# Tuning a nanobody against a DUF2492 domain protein

The target is a DUF2492 domain-containing protein from Gammaproteobacteria, and the sequence used here may be just one domain of it. The site is a mostly helical surface, where hydrophobic side chains flank a glutamate and a threonine.

Target sequence: MQTTESRHGHDVLNLIADASTPFTIKTLHAYVEQHWGTNVHFHTCKLNDLSLEALITFLLSRNKITLDGDNLHTNRDKICQH

Starting nanobody (VHH): QGQLVESGGGLVQPGGSLRLSCADAGDISRIYSMAWYRQAPGKERELVARISIFGSTNYADFVKGRFTISRDNAKSTLYLQMNSLKPEDTAMYYCARIDSYLDGPTYWGQGTRVTVSA

Backbone model:
């Protein structure tokens, strides 16, 4: 809760991919707030200063994550590289 | 792509209620922050209510608890329940998709007219 550091969007991709029970958008939001803080922001290879909402929308729009019903999944073949 | 189509506007007396609907033919609204804006004749378009992809809601100060924004992701439909309507609520009401990175609307519906008069 105290940090406003920027995390790489890969952290979210990995979190979703490694989850034993699939996240929904709401449960992912709750997890991120609890573990990384309510003010956490993200960056990708192309974008900076993303809120979690902006990151999720970006990842969905670029097919880096997908929704199957309410459940999120990572497309590991689409992960951004340096 | 998709077209946002508002409905539910009309003529109502002061103190009355209306429920506006916004259908998203593109079926993508659940991954966007969505909002209702309004524009009265001769005035700038102004935010009425906003709902995030997480379900968090924000309202303009003039709403004062009279309106409720909600969404039904299964039907890709956004709603605005409007109660205790006043003549000053007379306006064209627009549904909008919000770009959360730019923090602003990226697409608008055609609008539905609300008229509140005795």
């Amino acid at each position: 809760m105290q940090t406003t550091e920027s995390r790489h969007g890969h952290d979210v991709l990995n979190l979703i991919a490694d989850a034993s029970t699939p996240f929904t958008i709401k449960t992912l939001h709750a997890y991120v707030e609890q573990h990384w803080g309510t003010n956490v922001h993200f960056h990708t290879c192309k974008l900076n200063d993303l809120s979690l909402e902006a990151l999720i929308t970006f990842l969905l729009s670029r097919n880096k994550i997908t929704l199957d019903g309410d459940n999120l999944h990572t497309n590991r073949d689409k992960i951004c590289q340096h | 792509q998709g077209q946002l189509v508002e409905s539910g506007g009309g003529l109502v007396q002061p103190g009355g209620s209306l429920r506006l609907s916004c259908a998203d033919a593109g079926d993508i609204s659940r991954i966007y922050s969505m909002a209702w804006y309004r524009q009265a004749p001769g005035k700038e378009r102004e935010l009425v209510a906003r709902i995030s992809i997480f379900g968090s809601t924000n309202y303009a100060d003039f709403v004062k608890g009279r309106f409720t924004i909600s969404r039904d992701n299964a039907k890709s439909t956004l709603y605005l329940q409007m109660n205790s309507l006043k003549p000053e609520d007379t306006a064209m009401y627009y549904c909008a998709r919000i770009d959360s990175y730019l923090d602003g609307p990226t697409y608008w519906g055609q609008g539905t007219r609300v008229t509140v008069s005795a």

All structures and effects on binding described here come from computational prediction, and none was measured in a laboratory. Residues are numbered sequentially along each chain, not by an antibody scheme.

In the starting binder's CDR1, Arg30 reaches target Leu67, Gly69 and Asp70, while Ile31 and Tyr32 lie by target Thr57. In CDR2, Ile53 and Phe54 cover a patch around target Ile25, Glu53 and Ile56. In CDR3, Ser100 meets target Glu53 and Ala54, and Tyr101 rests on target Leu47 and Leu50. Each step mutates the baseline, the best design so far, and is compared with it.

## Step 1: Arg30Ser, Ser33His and Ser52Gly

Given Arg30Ser, Ser33His and Ser52Gly, predicted binding drops. Binder Arg30 had a salt bridge with target Asp70, a hydrogen bond to the Gly69 backbone and packing against Leu67, while both serines only grazed target Glu53. The variant cannot be placed confidently. Losing the long, charged arginine may matter, but the three effects cannot be separated.

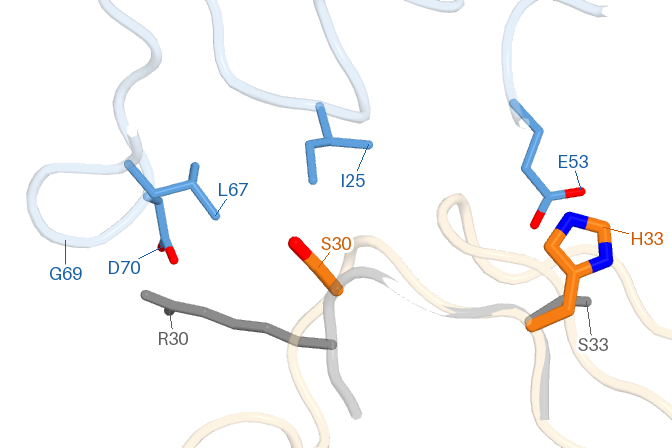
Arg30Ser and Ser33His laid onto the baseline pose, with old side chains gray, new ones orange, and target Ile25, Glu53, Leu67, Gly69 and Asp70 blue. Each close-up shows one of several predicted models, with close polar atoms joined by dashes; the text goes by what most predictions agree on, which may be fewer bonds.

## Step 2: Tyr101Lys

If the binder takes on Tyr101Lys, its engagement with the target is expected to be impaired. The tyrosine lay against Leu47 and Leu50 in a target loop, and no reliable pose emerges with lysine. A flexible, charged side chain is probably a poor substitute for a ring on these leucines.

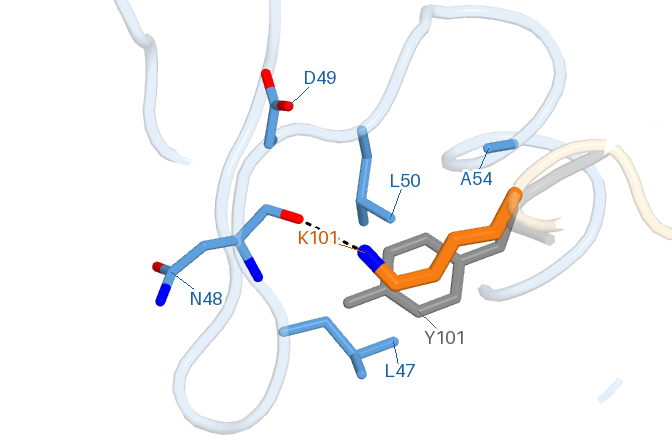
Tyr101Lys beside target Leu47, Asn48, Leu50 and Ala54.

## Step 3: Ile31Leu

Should Ile31Leu be adopted, the target is predicted to be held more weakly. The isoleucine touched target Leu60, and its backbone hydrogen-bonded to target Thr57. The variant's placement is uncertain. Leucine is similarly hydrophobic but branches farther from the backbone, which suggests that shape matters here.

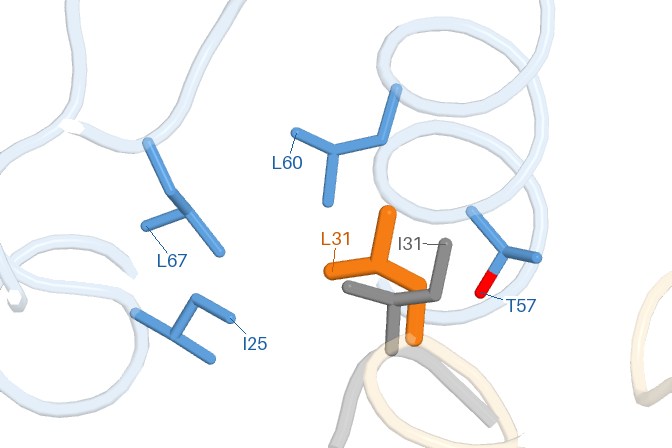
Ile31Leu laid onto the baseline pose, near target Ile25, Thr57, Leu60 and Leu67.

## Step 4: Ser33Pro

With Ser33Pro, modelled binding rises. Serine scarcely reached target Glu53, whereas proline packs against it. Binder Arg50 also gains a salt bridge with that glutamate, while binder Ser100 loses its hydrogen bond to it. The proline ring may both cover the glutamate's carbon chain and stiffen CDR1. This variant becomes the baseline.

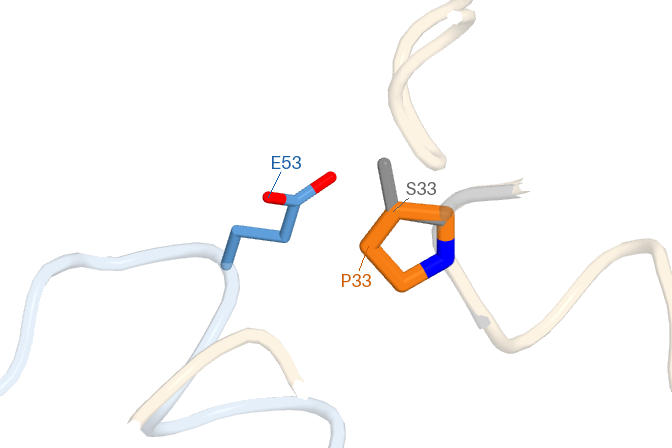
Ser33Pro next to target Glu53.

## Step 5: Tyr32Asn

If the binder takes on Tyr32Asn, its computed engagement is impaired. In this baseline the tyrosine only brushes target Thr57, and asparagine does the same, so the contacts do not explain the loss.

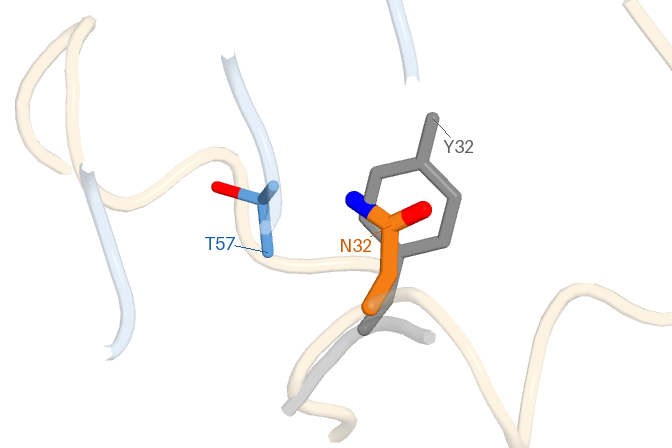
Tyr32Asn next to target Thr57.

## Step 6: Tyr32Gln, Ser52Lys and Phe54Asn

Should Tyr32Gln, Ser52Lys and Phe54Asn be adopted, a weaker hold is expected. Binder Phe54 spanned target Ile25, His29, Leu52, Glu53 and Ile56, of which asparagine keeps only His29. Binder Lys52 leans on target Glu53, and the new glutamine makes no lasting contact.

Elsewhere, binder Ile53 reaches target His29 and binder Ser100 regains its hydrogen bond, but binder Arg30 loses its salt bridge. The missing aromatic packing is a plausible cause, though this step does not isolate it.

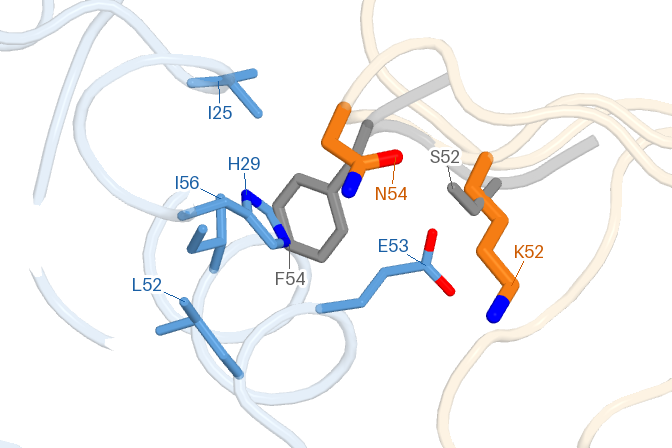
Phe54Asn and Ser52Lys with target Ile25, His29, Leu52, Glu53 and Ile56.

## Step 7: Ile53Leu, Ser100Leu and Tyr101Phe

Given Ile53Leu, Ser100Leu and Tyr101Phe, predicted binding drops sharply. Binder Ile53 fitted against target Ile25, Glu53 and Ile56, and binder Ser100 against target Glu53 and Ala54. Binder Tyr101, besides covering its leucines, hydrogen-bonded to the backbone of target Asn48. With no dependable pose for the variant, altered branching, added bulk and the missing hydroxyl all remain possible causes.

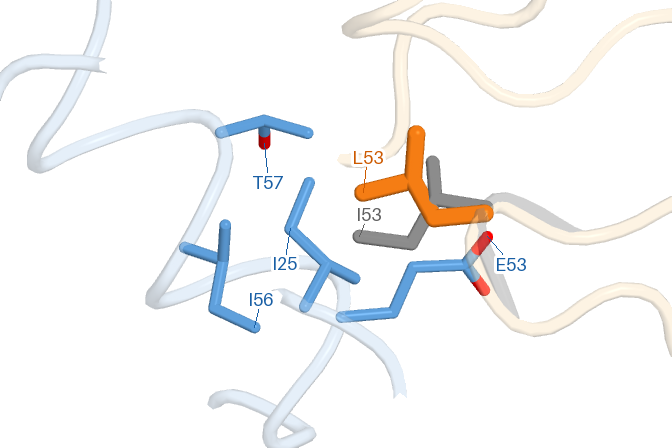
Ile53Leu among target Ile25, Glu53, Ile56 and Thr57.

## Step 8: Ile31Asn, Arg50Asn and Phe54Ile

If the binder takes on Ile31Asn, Arg50Asn and Phe54Ile, engagement is predicted to be severely impaired. The mutations replace the isoleucine on target Leu60, the arginine paired with target Glu53 and the ring covering the patch around target Ile25. No trustworthy pose results. Hydrophobic packing and charge pairing may both suffer, but no single mutation can be blamed.

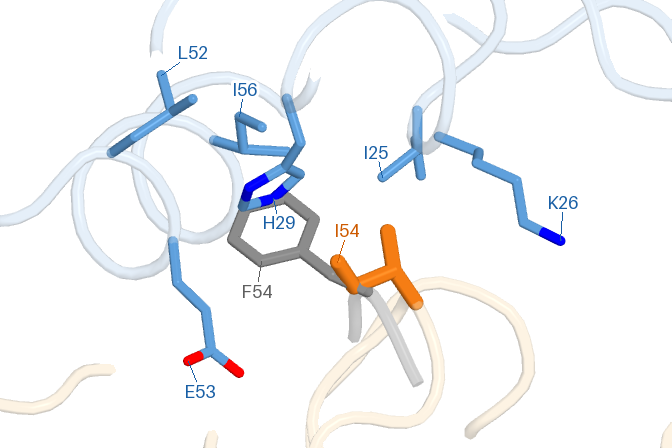
Phe54Ile facing target Ile25, His29, Leu52, Glu53 and Ile56.

## Step 9: Tyr101Phe

Should Tyr101Phe be adopted alone, the target is expected to be held more weakly. Phenylalanine still rests on target Leu47 and Leu50, but the hydrogen bond to the Asn48 backbone disappears. Tyrosine therefore seems to contribute through its hydroxyl as well as its ring.

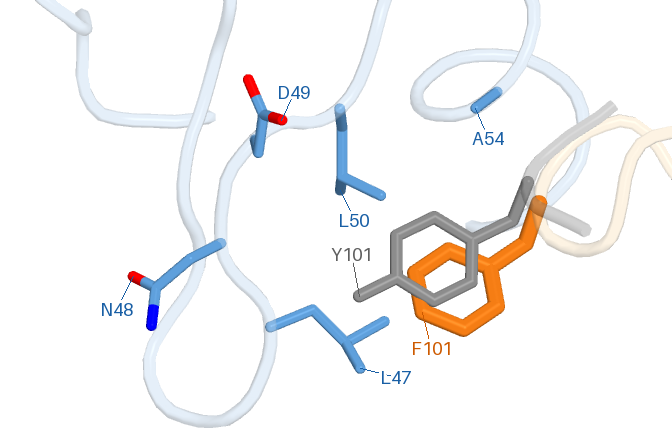
Tyr101Phe beside target Leu47, Asn48, Leu50 and Ala54.

## Step 10: Ser100Pro

With Ser100Pro, computed binding rises. Proline keeps serine's packing against target Glu53 and Ala54 and extends it to Thr57. The serine's hydrogen bond was already absent from the baseline, so a compact nonpolar ring probably sacrifices little and may steady CDR3. The baseline now carries Ser33Pro and Ser100Pro.

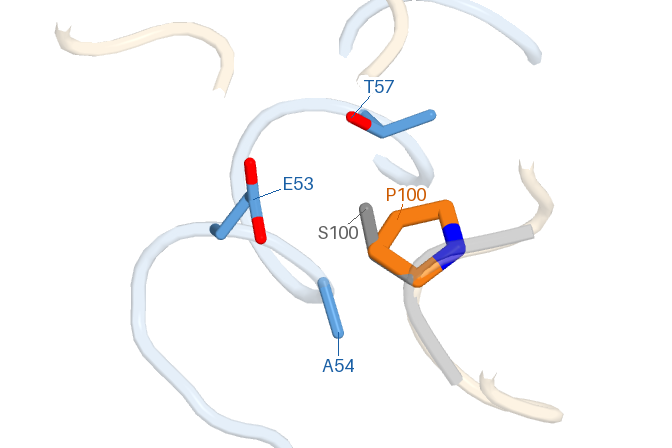
Ser100Pro against target Glu53, Ala54 and Thr57.

## Step 11: Ile31Leu, Ser52Asp and Pro100Leu

If the binder takes on Ile31Leu, Ser52Asp and Pro100Leu, its modelled engagement is greatly impaired. The variant has no convincing pose. Ile31Leu was unfavorable alone, Pro100Leu removes the ring lying on target Glu53, Ala54 and Thr57, and aspartate would put a negative charge near that same glutamate. Any of these could contribute.

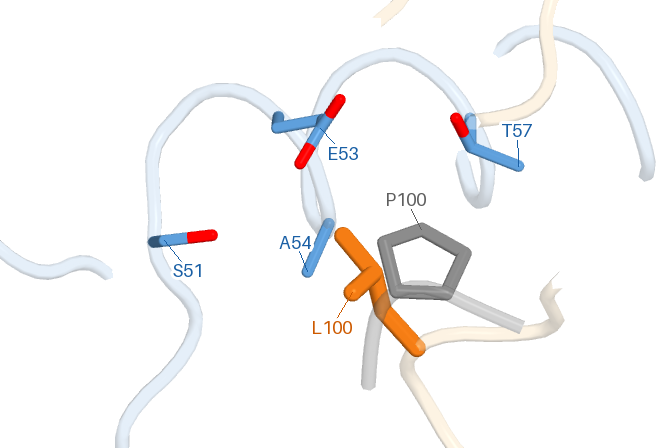
Pro100Leu laid onto the baseline pose, near target Ser51, Glu53, Ala54 and Thr57.

## Step 12: Phe54Asn

Should Phe54Asn be adopted alone, the predicted hold on the target weakens. Asparagine retains target His29 but gives up Ile25, Leu52, Glu53 and Ile56. Binder Ile53 picks up contact with target His29, apparently too little to replace a broad ring on a largely hydrophobic patch.

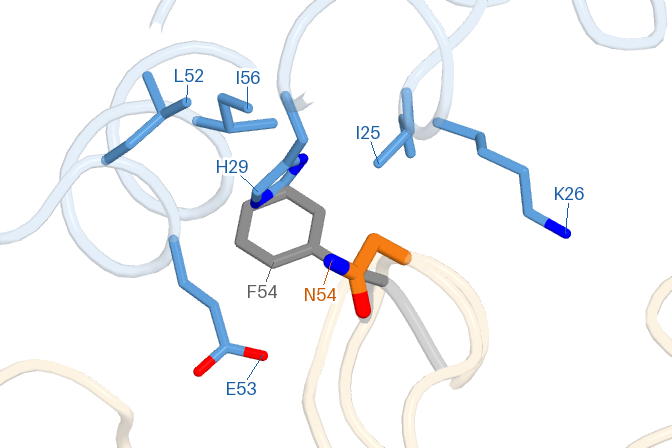
Phe54Asn facing target Ile25, His29, Leu52, Glu53 and Ile56.

## Step 13: Phe54His

Given Phe54His, predicted binding drops steeply. Histidine touches target His29 and hydrogen-bonds to it, yet loses the rest of phenylalanine's contacts. The patch seems to need nonpolar coverage, which a polar ring does not supply even with a new hydrogen bond.

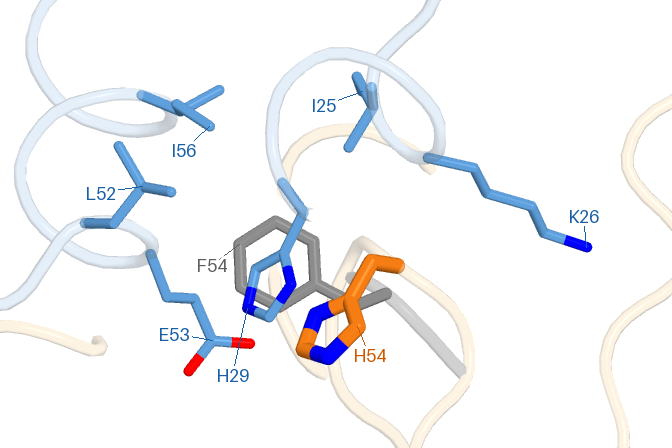
Phe54His facing target Ile25, His29, Leu52, Glu53 and Ile56.

## Step 14: Ser52Lys

If the binder takes on Ser52Lys, engagement is expected to suffer. Lysine packs against target Glu53, which serine hardly touched, but forms no salt bridge, and binder Arg50 loses its own bridge to that glutamate. The added positive side chain may simply displace a better-placed partner.

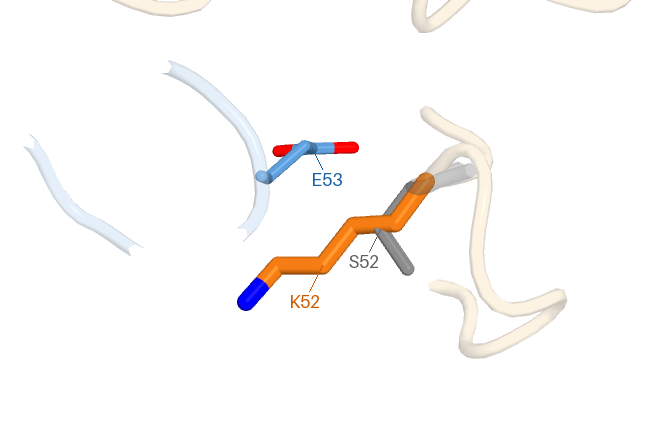
Ser52Lys next to target Glu53.

## Step 15: Ile28Thr, Asp99Ile and Gly104Asn

Should Ile28Thr, Asp99Ile and Gly104Asn be adopted, the target is predicted to be held more tightly. None of these positions has a persistent target contact before or after. However, binder Arg30 trades its hydrogen bond to the target's Gly69 backbone for bonds to the backbone of Leu60 and Ser61, and also packs against Ser61. Binder Ile31 lets go of target Thr57 and Leu60.

The benefit may be indirect, through loop shape, and cannot be assigned to one mutation. All three join the baseline.

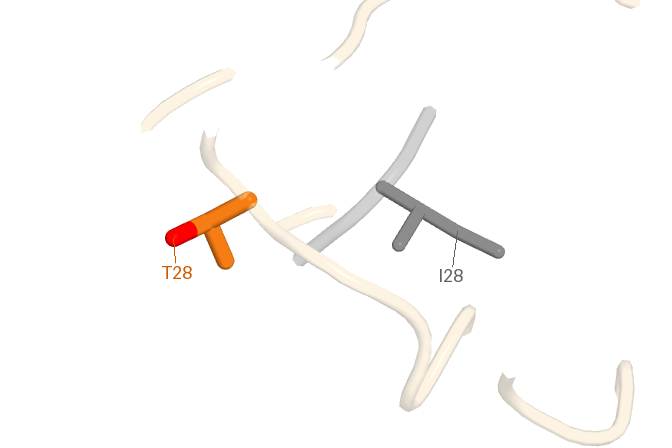
Ile28Thr, with no target residue close enough to draw.

## Step 16: Ser52Arg

With Ser52Arg, modelled binding drops. Arginine makes fuller contact with target Glu53 than serine did, but binder Ile53 loses its packing against target Thr57. As with lysine, a long side chain here appears to disturb its neighbors.

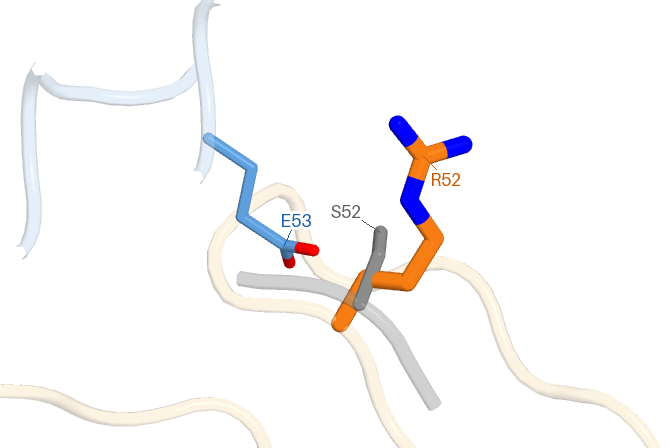
Ser52Arg next to target Glu53.

## Step 17: Asp103Asn

If the binder takes on Asp103Asn, its predicted engagement is roughly preserved. Neither side chain touches the target consistently, so this CDR3 charge seems to matter little. The baseline keeps its aspartate.

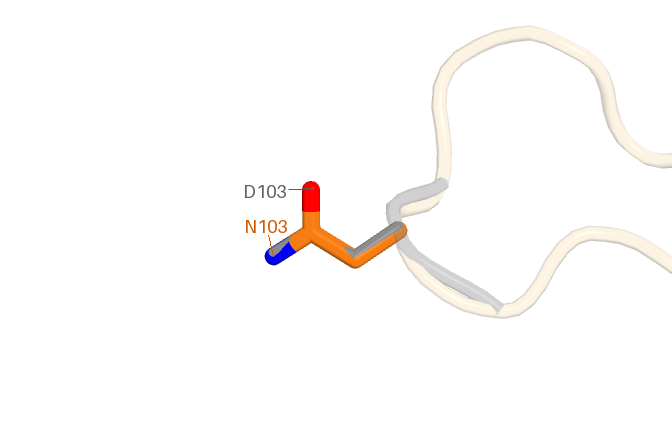
Asp103Asn, with no target residue near enough to show.

## The resulting design

The best design is the one from step 15, which carries Ile28Thr, Ser33Pro, Asp99Ile, Ser100Pro and Gly104Asn. It is predicted to bind far better than the starting nanobody, and its interface is modelled with confidence.

Final sequence: QGQLVESGGGLVQPGGSLRLSCADAGDTSRIYPMAWYRQAPGKERELVARISIFGSTNYADFVKGRFTISRDNAKSTLYLQMNSLKPEDTAMYYCARIIPYLDNPTYWGQGTRVTVSA

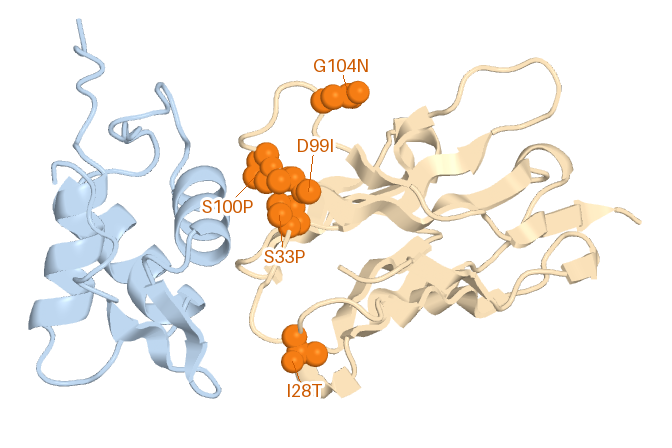
The whole final complex, with the target pale blue, the binder pale orange and the side chains that differ from the start as orange spheres.

## What this target wants from a binder

In CDR2, the predictions favor hydrophobic coverage. Binder Phe54 spans target Ile25, His29, Leu52, Glu53 and Ile56, while binder Ile53 packs alongside and hydrogen-bonds through its backbone to target Glu53. They also favor compact, rigid prolines at binder position 33, against target Glu53, and position 100, against target Ala54 and Thr57.

At binder position 101, the preference is for an aromatic ring with a hydroxyl. In the final model this tyrosine has shifted partners, touching target Leu47, Thr57 and Phe58 and hydrogen-bonding to Ser61. In CDR1, binder Arg30 offers long-reaching hydrogen bonds to target Leu60, Ser61 and Asn63, although it is never mutated alone. Binder Tyr32, on target Thr57, and binder Ile31 both fare better than the replacements tried.

The predictions argue against polar side chains at binder position 54, lysine or phenylalanine at 101, and long, positive side chains in place of the small Ser52, despite the nearby target glutamate. Loop positions that do not touch the target are worth exploring too, since changing them can rearrange the modelled interface and improve predicted binding.